Designing a minibinder against RsgA

The target is the small ribosomal subunit biogenesis GTPase RsgA from Spirochaetota.

Target sequence: MNTNFESLTSLFIYGWNEYLSNAFLPYQNQGYIPLRINREGRGLFWGTDGQQQLLLERSGTFQNMQDLGIQPSPVVGDWCAVQPYASDRGLIEAVLPRGTTFHKPVVHEQYGIEGEALAVVANVEFGAIVMDAVHDFNLRRIERFVSLLHAEAIQPLLILTKIDLLEEPESYRARVLSRFPDLPVFLVDSLSAVGIQQLLSYLQPTTTLMLIGLSGAGKSTLLNCLSNAMVAKTGEVRAQDGRGRHTTTSRQLYLLPNGTILIDTPGLRAVGMNSNSGDVEESFSDIYALAQGCKFSDCTHTGEPGCAVQAALLAGEIEQDRFLNFLELRGEAQSYEEIMARRKQKDKALGKLLYHYRRGSHEYD

Starting binder sequence: SELEEMLEVLERMLKVLEKIMERIEKKRKEGGGDDAEKLRKIYNALLRLFSIVYKEYMKVKFKNMIEQQEEDDDDDDDD

Predicted starting complex, target first:
């Protein structure tokens, strides 16, 4: 019995193609196998060819090539030449040429050196901007995501979530198309699956889609809806093994019912182009208005006595997802501003500031 | 149904293409020189054809799943 039939189909399902096949030839002659990285975390990698999943380590030769700048650090979506050495383990010997690479901007603290973007995912053809239409609709953020995706030769699309809460959902599509006439827009209610069929019909089999957007935009609910679109209707358990052990957080690369490959990683959640305090304030003006009522002017809204924002949250005047999204964006903007301020003052003044900070001699708290 | 018949044809095409490609790759590994390069070009052409057939297979398969769901919900015999 020859297993190559299932092997080729399984590779193709995960995005194998002629270009990769030709690039793999030198490694095939050495007995290596091609695997696509479908998960990474804490310095570990996992790869699949659709027949098996291996825990992967970088070989010593590969690490030397990384040190020389010849091989990149592997990311989710990469195809790798792998030497298996156990039934569930292998060595990464090479990263195959990437069709696309999506990068996250990096702010370096070193003076005079331009920041180098960090690769987050590879071999992605489409980028879905996921946005909560009710609480987070923001044309400026859409524009920045579209520009980021275009710069990486990734085709953007917009998914507006939670449309069941809107009186006129089509007006949101019209506002987007007025500004971005070539941007595909999908209006989705992930709980009722409204709009999911249109989205899946637009997506192409064997192509890779990534999700980007803020925490609380509905990405997890959307992912579950896309993954279970046919299972929920049939009443069958098709969640890979029916054991109920997998969660949306255990995998970072998924197969959808229409044959599209979807990537959603923790690294993609942090993607924001130069978010600053002004952008956060514009997007969450309702929360900032409520914060005027906080007892303390330096309230962080995370449990302080007399917090008007927390009181509004408990009263249901702010949805929890919107509040968590606000906290995440505020933290990102604050970190960026602190890094830029540190770069401007790399002298004894900074050292003096850190000294005072550690001793608690300031009343800025 | 028409979609189910189409799926059967497309699935058979994929299986045949995969068998042919397997045989060509095996022969390429056994041979060398000019024959290996010609076999590789044929393999690449077959891979492109496999891609076209597979994408159509998945589109028809997804359409069939949707239509069967609608038939189960509707119970109507109007067409």

All structures and binding outcomes described here are computed predictions, not measurements.

The first mutant, R28M/N44Y, gives a predicted loss against the starting binder, which remains the reference. Binder N44 lies against target E18 and hydrogen-bonds to target N22, whereas the tyrosine only rests against N22. Methionine gives up the faint contacts of binder R28. The missing hydrogen bond may matter, but either swap could be responsible.

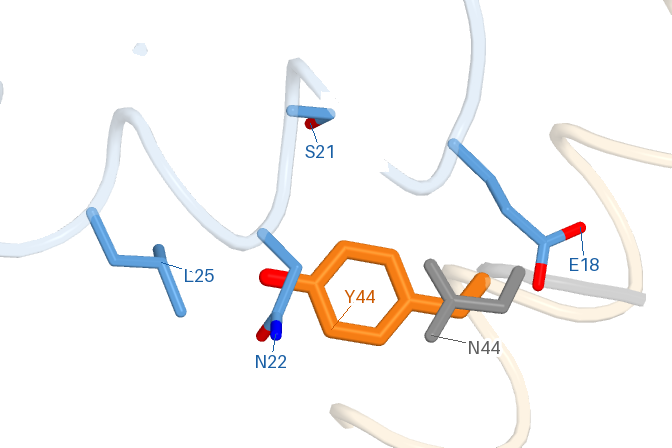
N44Y beside target E18, S21, N22 and L25, with the old side chain in gray, the new one in orange and target residues in blue. Each close-up shows one of several predicted models, with close polar atoms joined by dashes; a bond that most other predictions lack is treated as absent in the text.

R28F/L47A is expected to hurt. Binder L47, on the second helix, fits against target L8 and E18, while alanine only grazes target F12. Position 28 is marginal with either side chain, so the lost nonpolar bulk at 47 is the likelier cause.

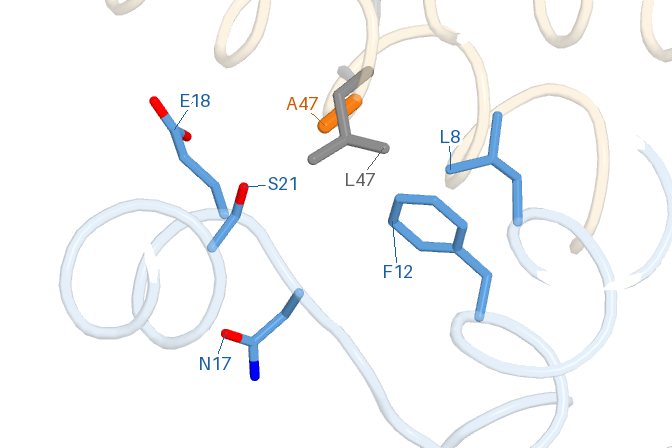
L47A with target L8, F12 and E18.

M58L alone makes no appreciable predicted difference and is not kept. Leucine retains methionine's contact with target P205 and adds target I13, and binder F50 reaches target F5. Binder E18, however, loses its hydrogen bonds to target E6 and T9, perhaps offsetting the added contacts.

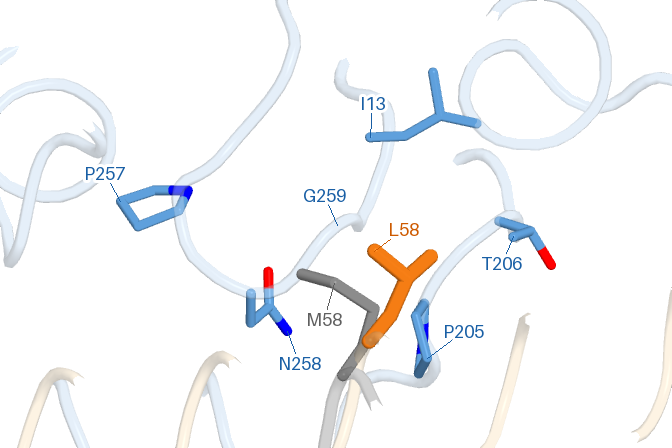
M58L with target I13, P205 and T206.

R40F/K55R brings a predicted gain and becomes the reference. Phenylalanine trades the hydrogen bonds of binder R40 to target S21 and N22 for a ring lying across S21, N22 and L25. At binder position 55, lysine hardly reaches the target, but arginine's branched guanidinium hydrogen-bonds to target T206 and the P205 backbone. Binder R28 and N44 also gain hydrogen bonds, while binder E18 loses its own. Either swap, or both, may supply the benefit.

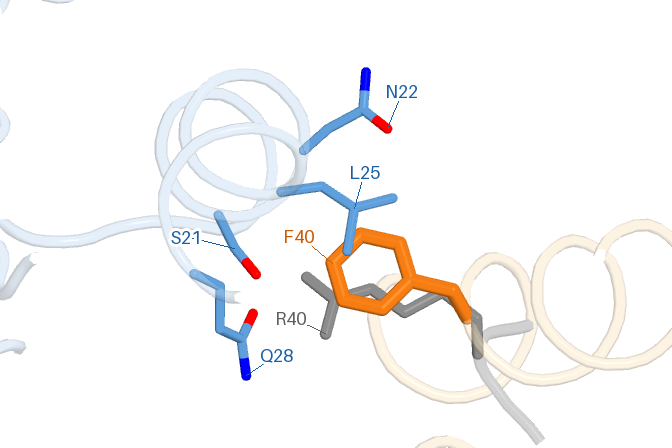
R40F with target S21, N22 and L25.

For F40L/S51N, the prediction is a loss. Leucine at 40 keeps only target L25, letting go of S21 and N22, and the binder's hydrogen bonds to target N29 and S21 disappear. Asparagine at 51 meets target F12 just as serine does. The broad ring may cover its patch better than leucine, though a larger polar group beside F12 could also carry a cost.

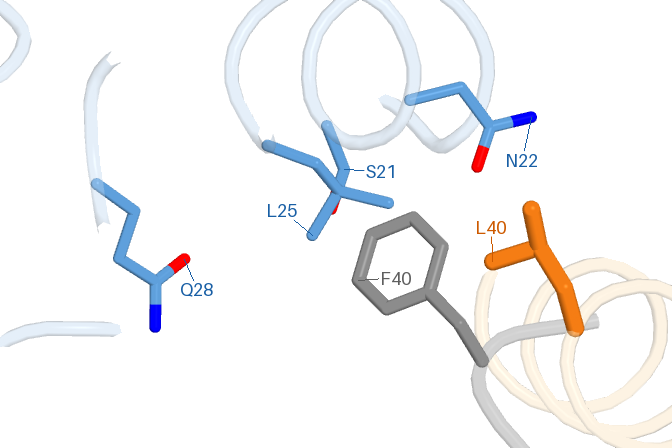
F40L with target S21, N22 and L25.

R55Y/M58F produces a large predicted loss. The binder can no longer be placed reliably on the target, so the new contacts are unknown. In the reference, binder R55 and M58 both meet the target loop around P205. Two rigid rings may crowd this loop, and tyrosine cannot reproduce arginine's hydrogen-bonding geometry.

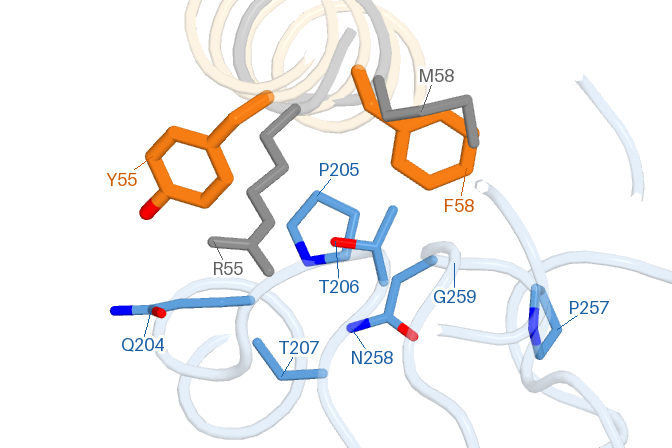
R55Y/M58F near target Q204, P205 and T206.

E18K/L47Y is expected to hurt badly. Both new side chains touch more of the target: lysine adds F5 and L8 to N4, and tyrosine leaves L8 but reaches N17 and S21 and hydrogen-bonds to W16. Meanwhile, binder E11 loses target F5 and binder L14 loses target L8. The bulky ring or the reversed charge may unsettle the fit of the first helix, a reminder that extra contacts need not improve a design.

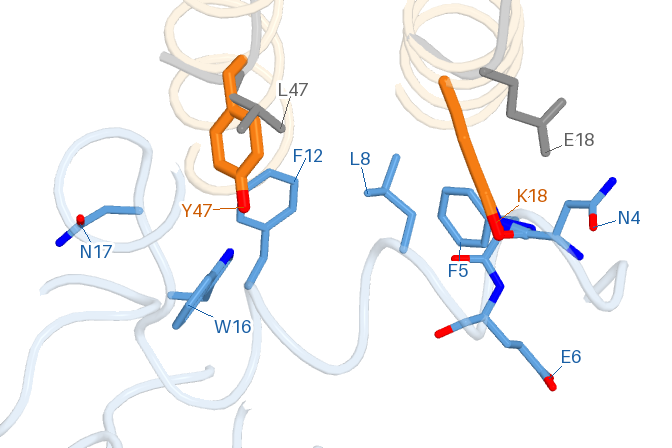
E18K/L47Y with target N4, F5, L8, F12, W16 and N17.

A large predicted loss follows from L14K/R48N. Asparagine, shorter and neutral, gives up the salt bridge between binder R48 and target E18. Lysine at 14 still reaches target F5 and L8 and adds N4, but brings a charge to a nonpolar patch. Binder L47 also slips away from target L8 and E18. Both swaps are plausible causes.

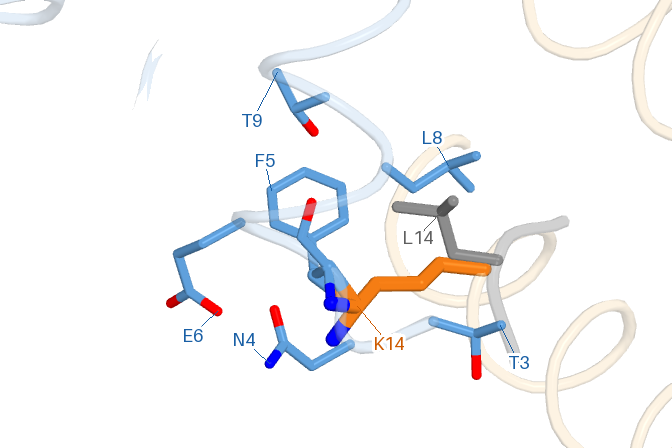
L14K with target N4, F5 and L8.

L47R/R55P is also expected to hurt severely, and the modelled complex is too uncertain to read contacts from. Arginine replaces a leucine that sits against the nonpolar target residues L8 and F12. Proline removes the side chain that bonds to target P205 and T206, and lacks the backbone NH needed within a helix. Either could disrupt the interface.

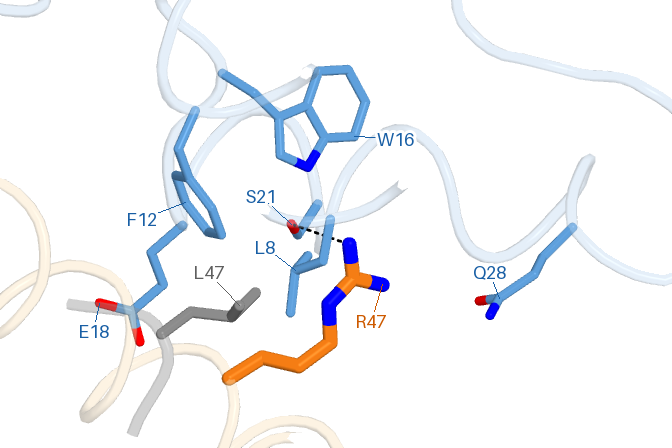
L47R near target L8, F12 and E18.

With L47I/Y54T, predicted binding is essentially unchanged, and the reference stands. Isoleucine keeps target F12 and E18 but misses L8. Threonine at 54 touches target F12 in place of tyrosine's T9, I13 and T206, while binder F50 picks up target L8 and T9. That neighboring ring may compensate, and a large side chain at 54 appears dispensable.

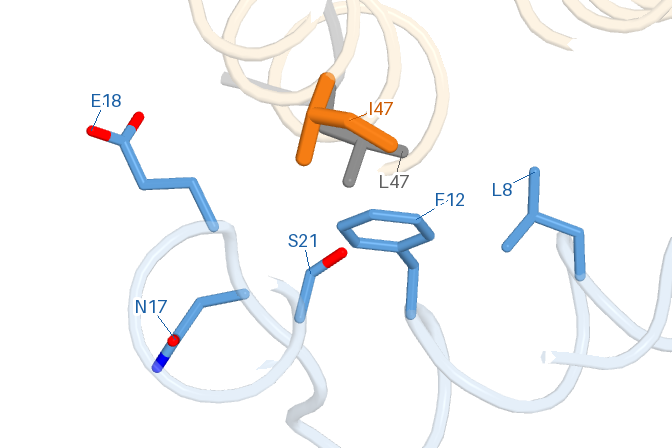
L47I with target L8, F12 and E18.

E2M/L14Y is expected to help, and both swaps are carried forward. Tyrosine at 14 keeps leucine's contacts with target F5 and L8 and extends to N4, while binder L7, L10 and F50 all come into contact with F5. Neither side chain at binder position 2 engages the target consistently. Fuller nonpolar coverage of F5 is therefore the likelier explanation, although the tyrosine is not tested alone.

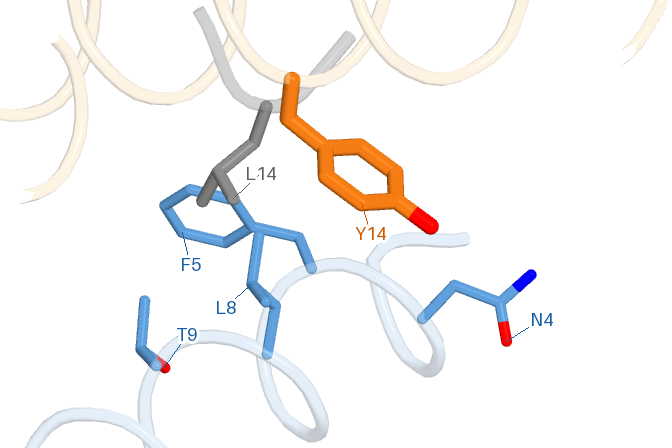
L14Y with target N4, F5 and L8.

The single swap Y54W yields a predicted gain and joins the reference. Tryptophan retains target T9 and I13 but loses tyrosine's contact with F12. Binder R48 also loses its salt bridge, and binder I66 leaves target Q197. These contacts do not explain the improvement.

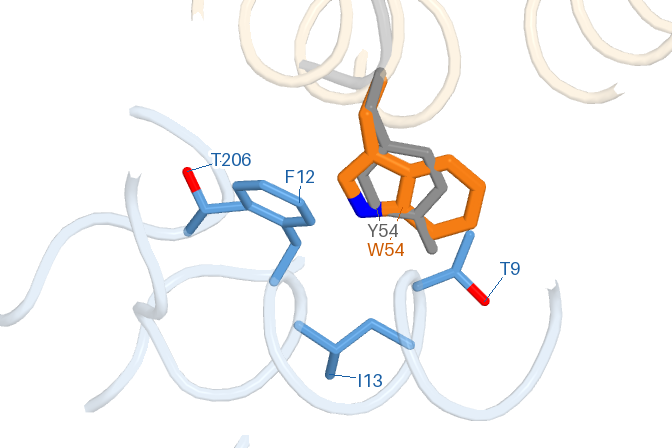
Y54W with target T9, F12 and I13.

L17P/R28I leads to a large predicted loss. Little direct contact is at stake: binder L17 only brushes target L8, proline makes no lasting contact, and position 28 skims target N29 before and after. The likelier cause is that proline distorts the binder's first helix, which presents Y14 to the target.

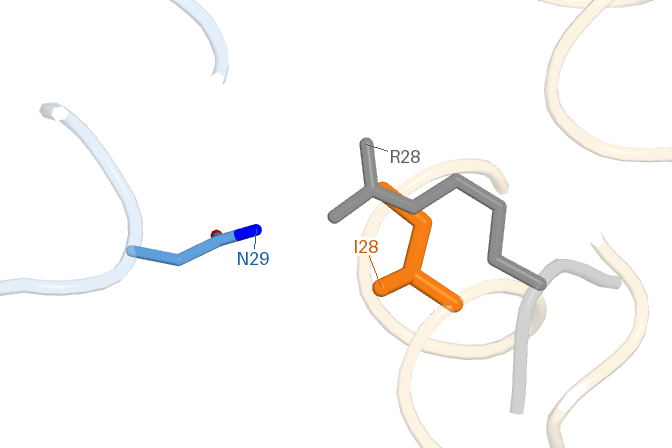
R28I beside target N29.

F62W is predicted to be about neutral and is set aside. Tryptophan keeps phenylalanine's contacts with target L200, P257 and N258 and adds M230. The site seems to have room for the larger ring without rewarding it.

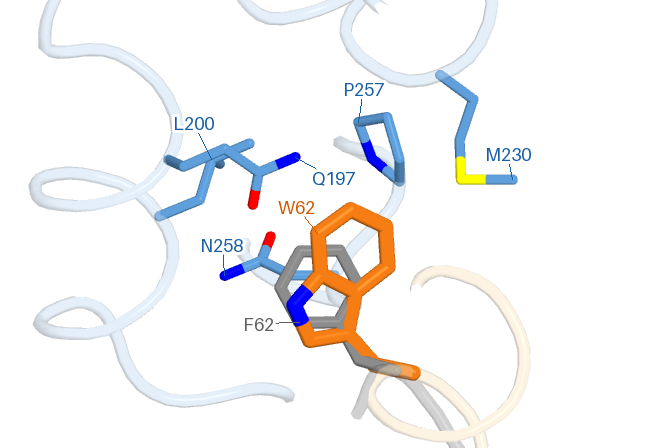
F62W with target L200, M230, P257 and N258.

W54V/M58L gives a predicted gain and becomes the reference. Valine keeps target T9 and exchanges I13 for F12, while leucine keeps target P205 and exchanges G259 for I13. Binder Y14 gains a hydrogen bond to the backbone of target N2, and the R48 salt bridge returns. Binder R55 loses its hydrogen bonds but stays against the loop. Since M58L alone is neutral in the starting binder, the benefit may come from valine or from the pairing, with leucine covering the I13 surface that tryptophan vacates.

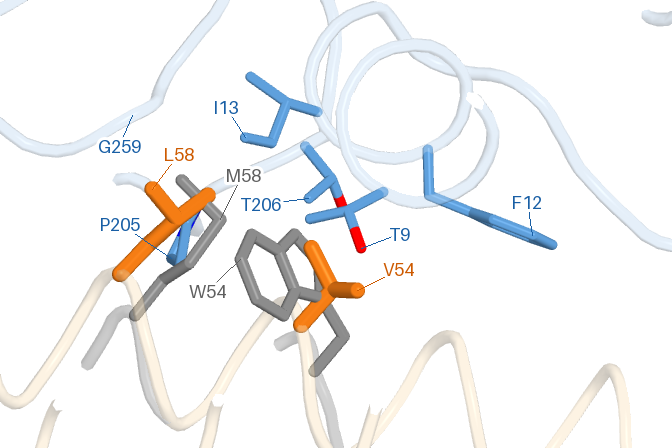
W54V/M58L with target T9, F12, I13 and P205.

This last mutant is the best design overall, with a confidently modelled interface and a large predicted gain over the start. Relative to the starting binder, it carries E2M/L14Y/R40F/Y54V/K55R/M58L.

Final binder sequence: SMLEEMLEVLERMYKVLEKIMERIEKKRKEGGGDDAEKLFKIYNALLRLFSIVVREYLKVKFKNMIEQQEEDDDDDDDD

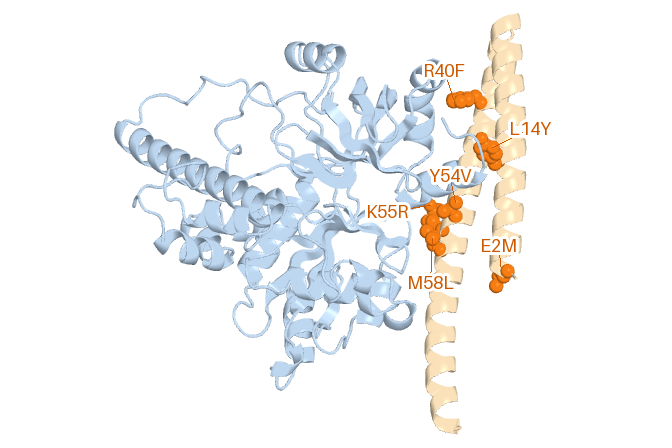
The final complex, with the target in pale blue, the binder in pale orange and side chains that differ from the start as orange spheres.

The predictions favor a binder that covers the target's nonpolar F5, L8, F12 and I13 with well-fitted, largely hydrophobic side chains. On the binder, that means tyrosine at 14, supported by L7 and E11 around target F5, leucine or isoleucine at 47, and phenylalanine at 50. Position 54 accepts both large and small side chains, with valine beside leucine at 58 faring best.

Around this core, the favored binder has phenylalanine at 40 over target N22 and L25, and arginine at 48 opposite target E18. Arginine at 55 lies along target P205 and T206, K59 hydrogen-bonds to target Q204, and an aromatic ring at 62 meets target L200, P257 and N258.

The predictions disfavor proline within either helix, positive charge at binder positions 14 or 47, alanine or tyrosine at 47, a shortened and neutral side chain at 48, and paired rings at 55 and 58. These cautions all come from double mutants, so each is an inference about which swap does the harm.